The target is an HxlR family transcriptional regulator from Chitinophaga.

Target sequence: MKQTIPTKYTYCPVEHVTAIAGSRWKLIIVYVLRERTMRFGQLHAIVGDISAKVLTNCLRELEADEVLVRHAISPSRVEYSLTEKGRELVPILVELVKWDKKFFPAAVEKVA

Starting minibinder: SEARKSIAKRREIIARMDFDDKADRNELLNLYQEFMDESLAFRREVEERGSVTEEDRRILREYEEGKEEMKKILRRIFL

All structures and changes in binding described here come from computational prediction, and none has been measured in the lab.

The first candidate carries Ile77→Val, in the binder's third helix, and is a better predicted binder. Ile77 only grazes the target's Arg34, and the smaller valine makes no lasting contact. Elsewhere, the binder's Met36 settles against the target's Gly41, and its Arg75 hydrogen-bonds to the backbone of target Ala45. The benefit is probably indirect, perhaps a small adjustment in how the helices sit. Val77 is carried forward.

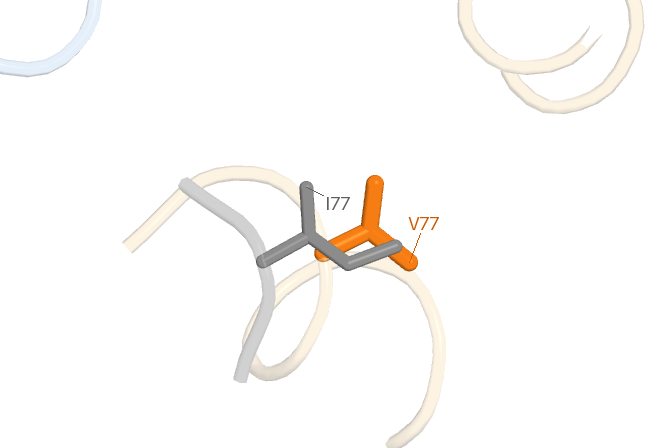
Ile77→Val, with the old side chain in gray and the new one in orange; target residues are blue in these close-ups, though none is near enough to appear here. These views use one predicted model apiece and draw its polar contacts as dashes; the text follows the consensus of the predictions, so the two can differ.

Met36→Lys, in the binder's second helix, is predicted to weaken binding relative to the best design so far. Methionine lies against the target's Gly41, which lysine hardly reaches. Glycine leaves a helix backbone exposed, and a flexible nonpolar side chain plausibly covers that patch better than one whose charged tip prefers water. Met36 stays.

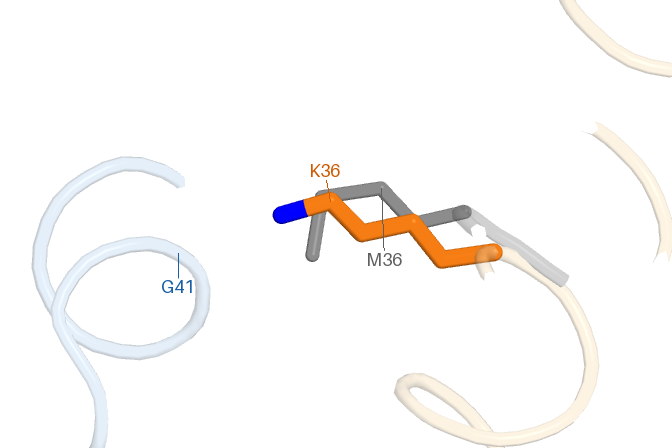
Met36→Lys beside the target's Gly41.

Arg75→His, in the third helix, is expected to hurt. Arginine hydrogen-bonds to the backbone of the target's Ala45 and rests on Ile46 and Gly48. Histidine bonds to the Ile46 backbone instead but loses that packing, and new contacts from the binder's Leu79 to target Tyr31 and Val32 do not make up the difference. The short ring seems a poor substitute for a long chain, so arginine remains.

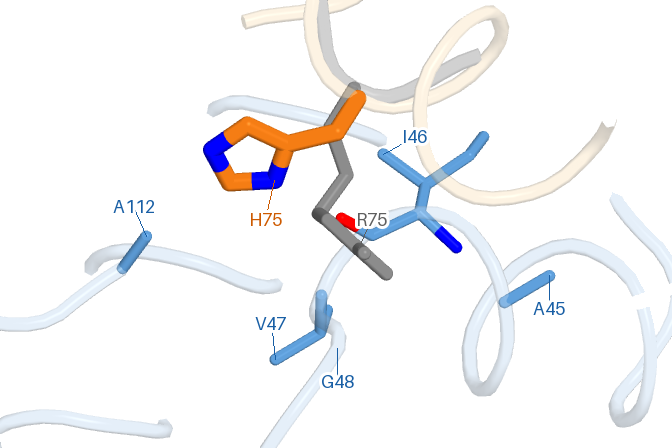
Arg75→His with the target's Ala45, Ile46, Val47, Gly48 and Ala112.

The next candidate combines Asp18→Asn, in a loop, with Arg25→Gln and Asn26→Asp in the second helix, and is predicted to bind better. Position 18 has no lasting target contact in either form. Gln25 trades arginine's salt bridge to the target's Glu35 for a hydrogen bond to its Arg36, while Asp26 turns a hydrogen bond to that same arginine into a salt bridge. The binder's Lys22 takes over the pairing with Glu35, although Leu29 loses its packing on target Arg36 and Phe78 on Glu35. The charges appear better matched to this target loop, but no single mutation can be credited. All three enter the best design so far.

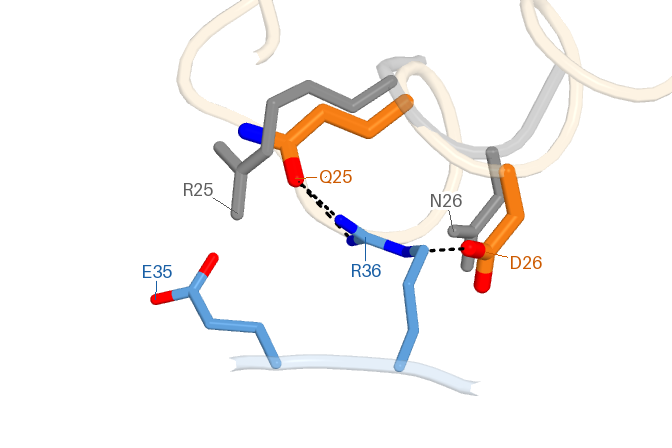
Arg25→Gln and Asn26→Asp with the target's Glu35 and Arg36.

Together, Tyr32→His, Lys71→Val and Leu79→Glu make a much poorer predicted binder. Tyr32 in the second helix and Lys71 in the third both lean on the target's Ala45, and Leu79, at the binder's tip, touches Ile46. The mutant cannot be placed reliably on the target, so its contacts are unknown. Shortening two side chains and putting a charge beside a nonpolar surface could each contribute. None is kept.

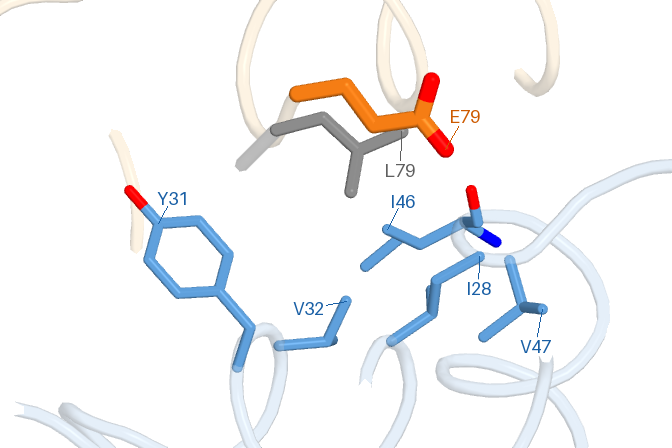
Leu79→Glu near the target's Ile28, Tyr31, Val32, Ile46 and Val47.

Lys71→Met, Leu74→Phe and Leu79→Tyr are jointly predicted to weaken binding sharply. Again there is no trustworthy model of the complex. In the best design so far, Lys71 meets the target's Ala45 and both leucines meet Ile46. Aromatic rings may be too bulky there, or the loss of Lys71, shared with the previous candidate, may be the trouble. The set is dropped.

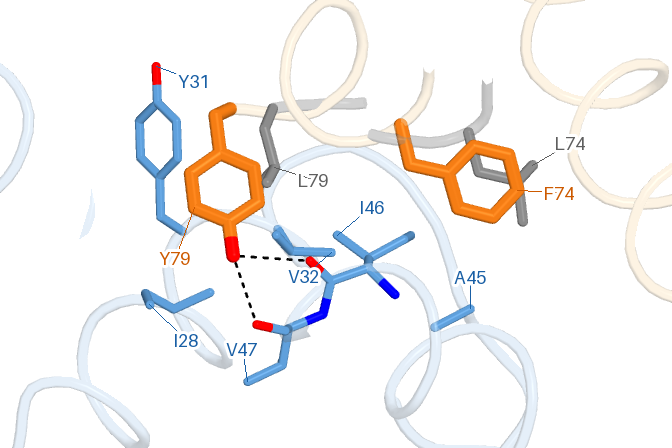
Leu79→Tyr and Leu74→Phe near the target's Ile28, Tyr31, Val32, Ala45, Ile46 and Val47.

With Asp26→Tyr alone, the design is predicted to bind worse. The salt bridge to the target's Arg36 disappears, and the tyrosine merely brushes target Arg77. This supports the idea that a negative charge here is useful, and Asp26 is retained.

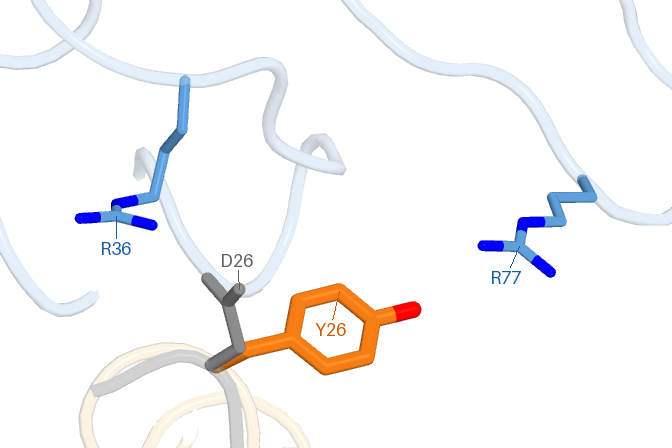
Asp26→Tyr with the target's Arg36 and Arg77.

Arg75→Lys leaves predicted binding about the same. Lysine gives up the hydrogen bond to the backbone of target Ala45 but still lies along Ile46. Since histidine kept a backbone bond and fared worse, a long, positively charged chain that packs on Ile46 seems to matter more than the bond. The best design so far keeps Arg75.

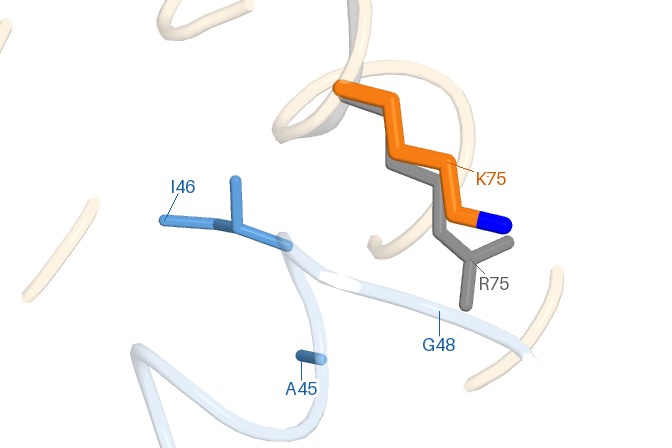
Arg75→Lys with the target's Ala45, Ile46 and Gly48.

A candidate with Lys22→Gly, Arg76→Asn and Phe78→Tyr is a poorer predicted binder. Glycine, in the second helix, loses the salt bridge to the target's Glu35, and Asn76 loses a faint touch on target Ala112. Tyr78, late in the third helix, preserves phenylalanine's backbone hydrogen bond to target Arg34 and its packing on Arg36, Met38 and Ile46, and the binder's Leu29 regains contact with Arg36. Position 22 is the likeliest cause, especially as glycine tends to destabilize helices, but it is not tested alone. These mutations are set aside.

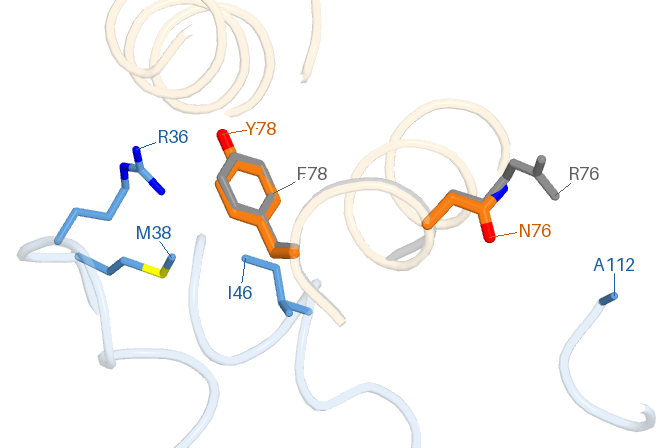
Phe78→Tyr and Arg76→Asn with the target's Arg36, Met38, Ile46 and Ala112.

Combining Gln25→Glu, Tyr32→His and Arg76→Gln is expected to hurt badly. Glu25 forms a salt bridge with the target's Arg36 but sits near the like charge of Glu35. His32 only skims target Gly41 and Ala45, and Gln76 has no lasting contact. The binder's Arg75 picks up backbone bonds to target Ile46 and Val47, yet Leu29 loses its hold on Met38 and Gln42, and binder Met36 leaves Gly41. The second helix seems to loosen, whether through repulsion, the smaller ring or both, and nothing is carried forward.

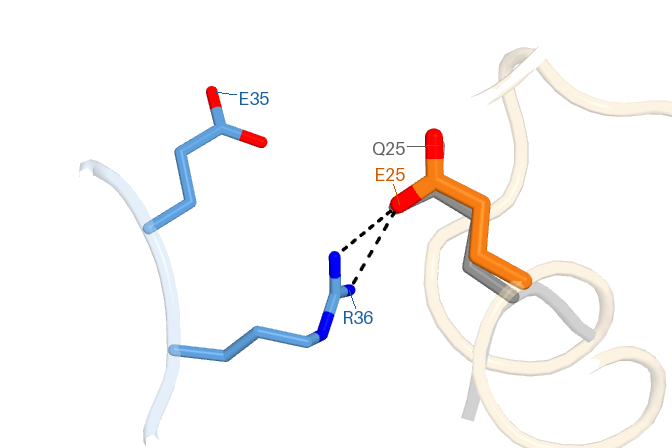
Gln25→Glu with the target's Glu35 and Arg36.

The candidate bearing Lys22→Val, Gln25→Arg and Phe78→Leu is predicted to bind much worse. Val22 gives up the salt bridge to the target's Glu35, and Arg25 takes it over at the price of lying close to the positive Arg36. Leu78 keeps the backbone bond to target Arg34 and the contact with Ile46, but no longer covers Arg36 or Met38. The binder's Leu29 regains target Arg36, and Arg75 shifts its backbone bonding from Ala45 to Ile46 and Val47. Lost aromatic packing and crowded positive charge are both plausible causes. The best design so far stands.

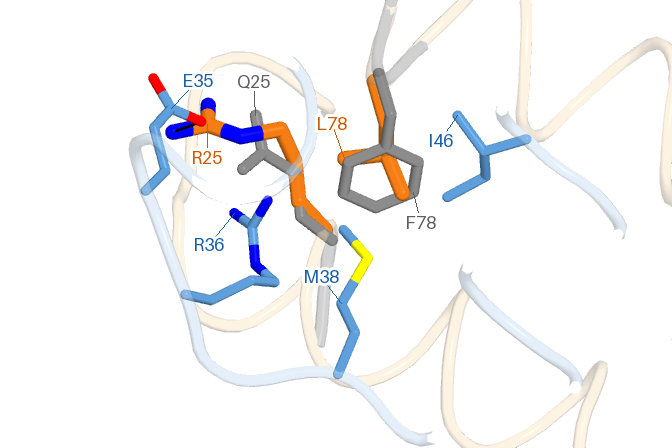
Phe78→Leu and Gln25→Arg with the target's Glu35, Arg36, Met38 and Ile46.

Asn30→Glu, in the second helix, makes little difference to predicted binding. Asparagine is just within reach of the target's Gln42, and glutamate fleetingly meets Arg39, Gln42 and Arg77. No salt bridge forms with either arginine, which suggests a position on the rim of the interface. Asn30 stays.

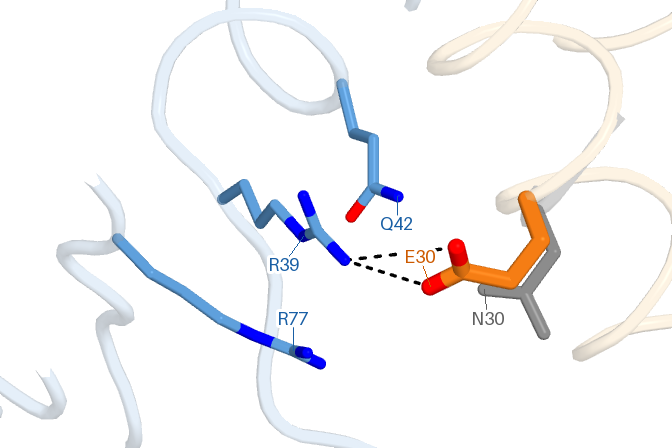
Asn30→Glu with the target's Arg39, Gln42 and Arg77.

Lys22→Arg, Glu45→Ala and Ser51→Gly together are predicted to strengthen binding. Arg22 exchanges lysine's salt bridge with the target's Glu35 for a hydrogen bond to that residue's backbone, and it packs against target Arg36 despite their shared charge, as flat guanidinium groups can. Binder positions 45, in the second helix, and 51, in a loop, have no lasting target contact before or after. Arg22 is the visible change at the interface, but alanine favors helices and glycine eases turns, so the other two may also contribute. All three are carried forward.

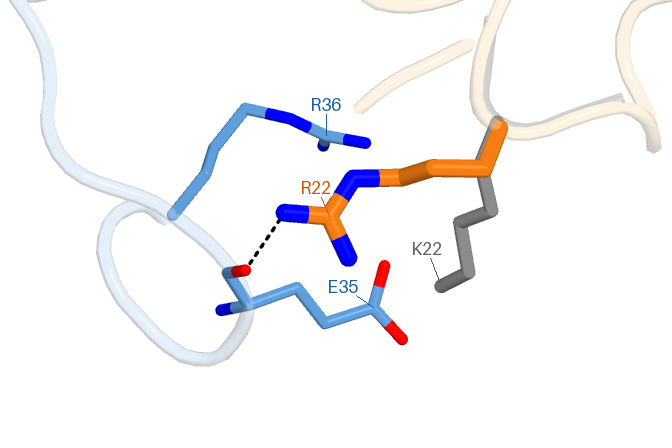
Lys22→Arg with the target's Glu35 and Arg36.

With Gln25→Glu, Asn30→Asp and Phe78→Ser, the design is a far poorer predicted binder. Glu25 again pairs with the target's Arg36 while crowding Glu35, and Asp30 makes no lasting contact. Ser78 keeps the backbone bond to target Arg34 and still touches Ile46, but uncovers Arg36 and Met38. The binder's Arg22 moves from Arg36 to a salt bridge with Glu35, and Leu29 regains Arg36. Extra salt bridges are evidently no guarantee, and the missing ring is again a suspect. The set is discarded.

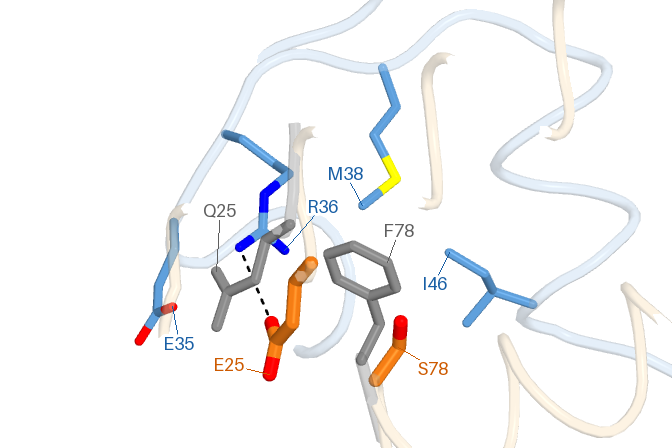
Phe78→Ser and Gln25→Glu with the target's Glu35, Arg36, Met38 and Ile46.

Gln25→Phe, Asp26→Asn and Leu29→Arg, all in the second helix, are expected to hurt severely. No dependable binding arrangement emerges, so only the former contacts can be described. Gln25 and Asp26 engage the target's Arg36, while Leu29 rests on Met38 and Gln42 and makes a backbone hydrogen bond with the latter. Removing an acid and adding an arginine near the target's own arginines looks unfavorable, though the effects cannot be separated. None is adopted.

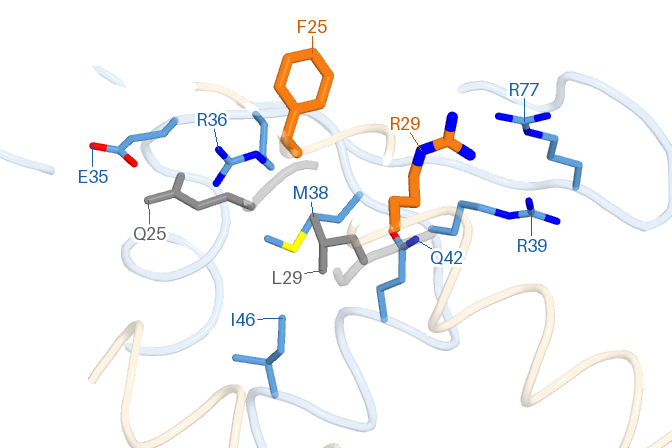
Leu29→Arg and Gln25→Phe, laid onto the earlier design's pose, with the target's Glu35, Arg36, Met38, Arg39, Gln42, Ile46 and Arg77.

Lys71→Tyr on its own is predicted to weaken binding greatly. Tyrosine still packs on the target's Ala45, so the local contact does not explain the result. The losses fall on the second helix, where the binder's Arg22, Leu29 and Met36 come off target Arg36, Met38 and Gly41, respectively. The rigid ring may disturb how the binder sits. Lys71 stays.

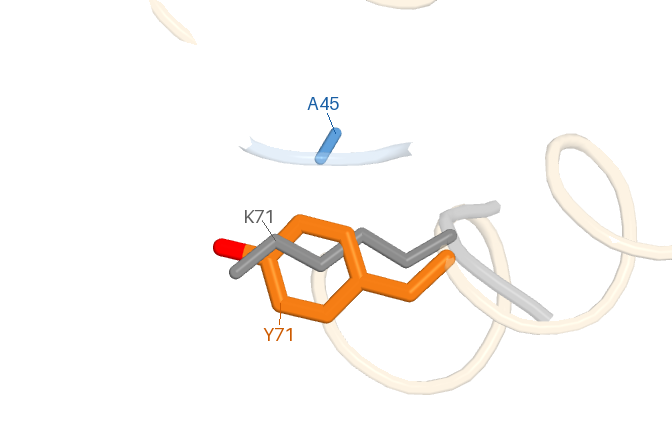
Lys71→Tyr beside the target's Ala45.

The best design overall carries Asp18→Asn, Lys22→Arg, Arg25→Gln, Asn26→Asp, Glu45→Ala, Ser51→Gly and Ile77→Val. It is a far better predicted binder than the starting design, with a confidently modelled interface.

Final sequence: SEARKSIAKRREIIARMNFDDRADQDELLNLYQEFMDESLAFRRAVEERGGVTEEDRRILREYEEGKEEMKKILRRVFL

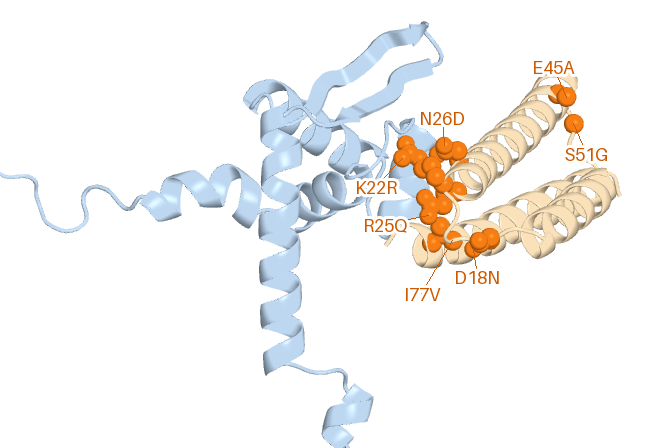
The whole final complex, with the target in pale blue, the binder in pale orange and the side chains that differ from the start as orange spheres.

Against this target, the predictions favor close packing on Met38 and the helix bearing Gly41, Gln42, Ala45 and Ile46. The binder supplies it through Leu29, Tyr32 and Met36 on its second helix and Lys71, Leu74, Arg75, Phe78 and Leu79 on and just beyond its third, with Gln33 resting on target Arg39. Single mutations support a flexible nonpolar chain at 36, a long basic chain at 75 and lysine at 71, where every replacement belongs to a much poorer predicted binder. Combined mutations suggest, less firmly, keeping aromatic rings at 32 and 78 and leucines at 29, 74 and 79.

At the target's Glu35 and Arg36, the predictions favor a long basic residue at binder position 22, a neutral hydrogen-bonding glutamine at 25 and an acid at 26. They argue against charge at 36, histidine at 75 and tyrosine at 26 or 71. They also hint at avoiding small side chains at 22 or 78, and either charge at 25, where a salt bridge to one target residue brings a like charge close to its neighbor.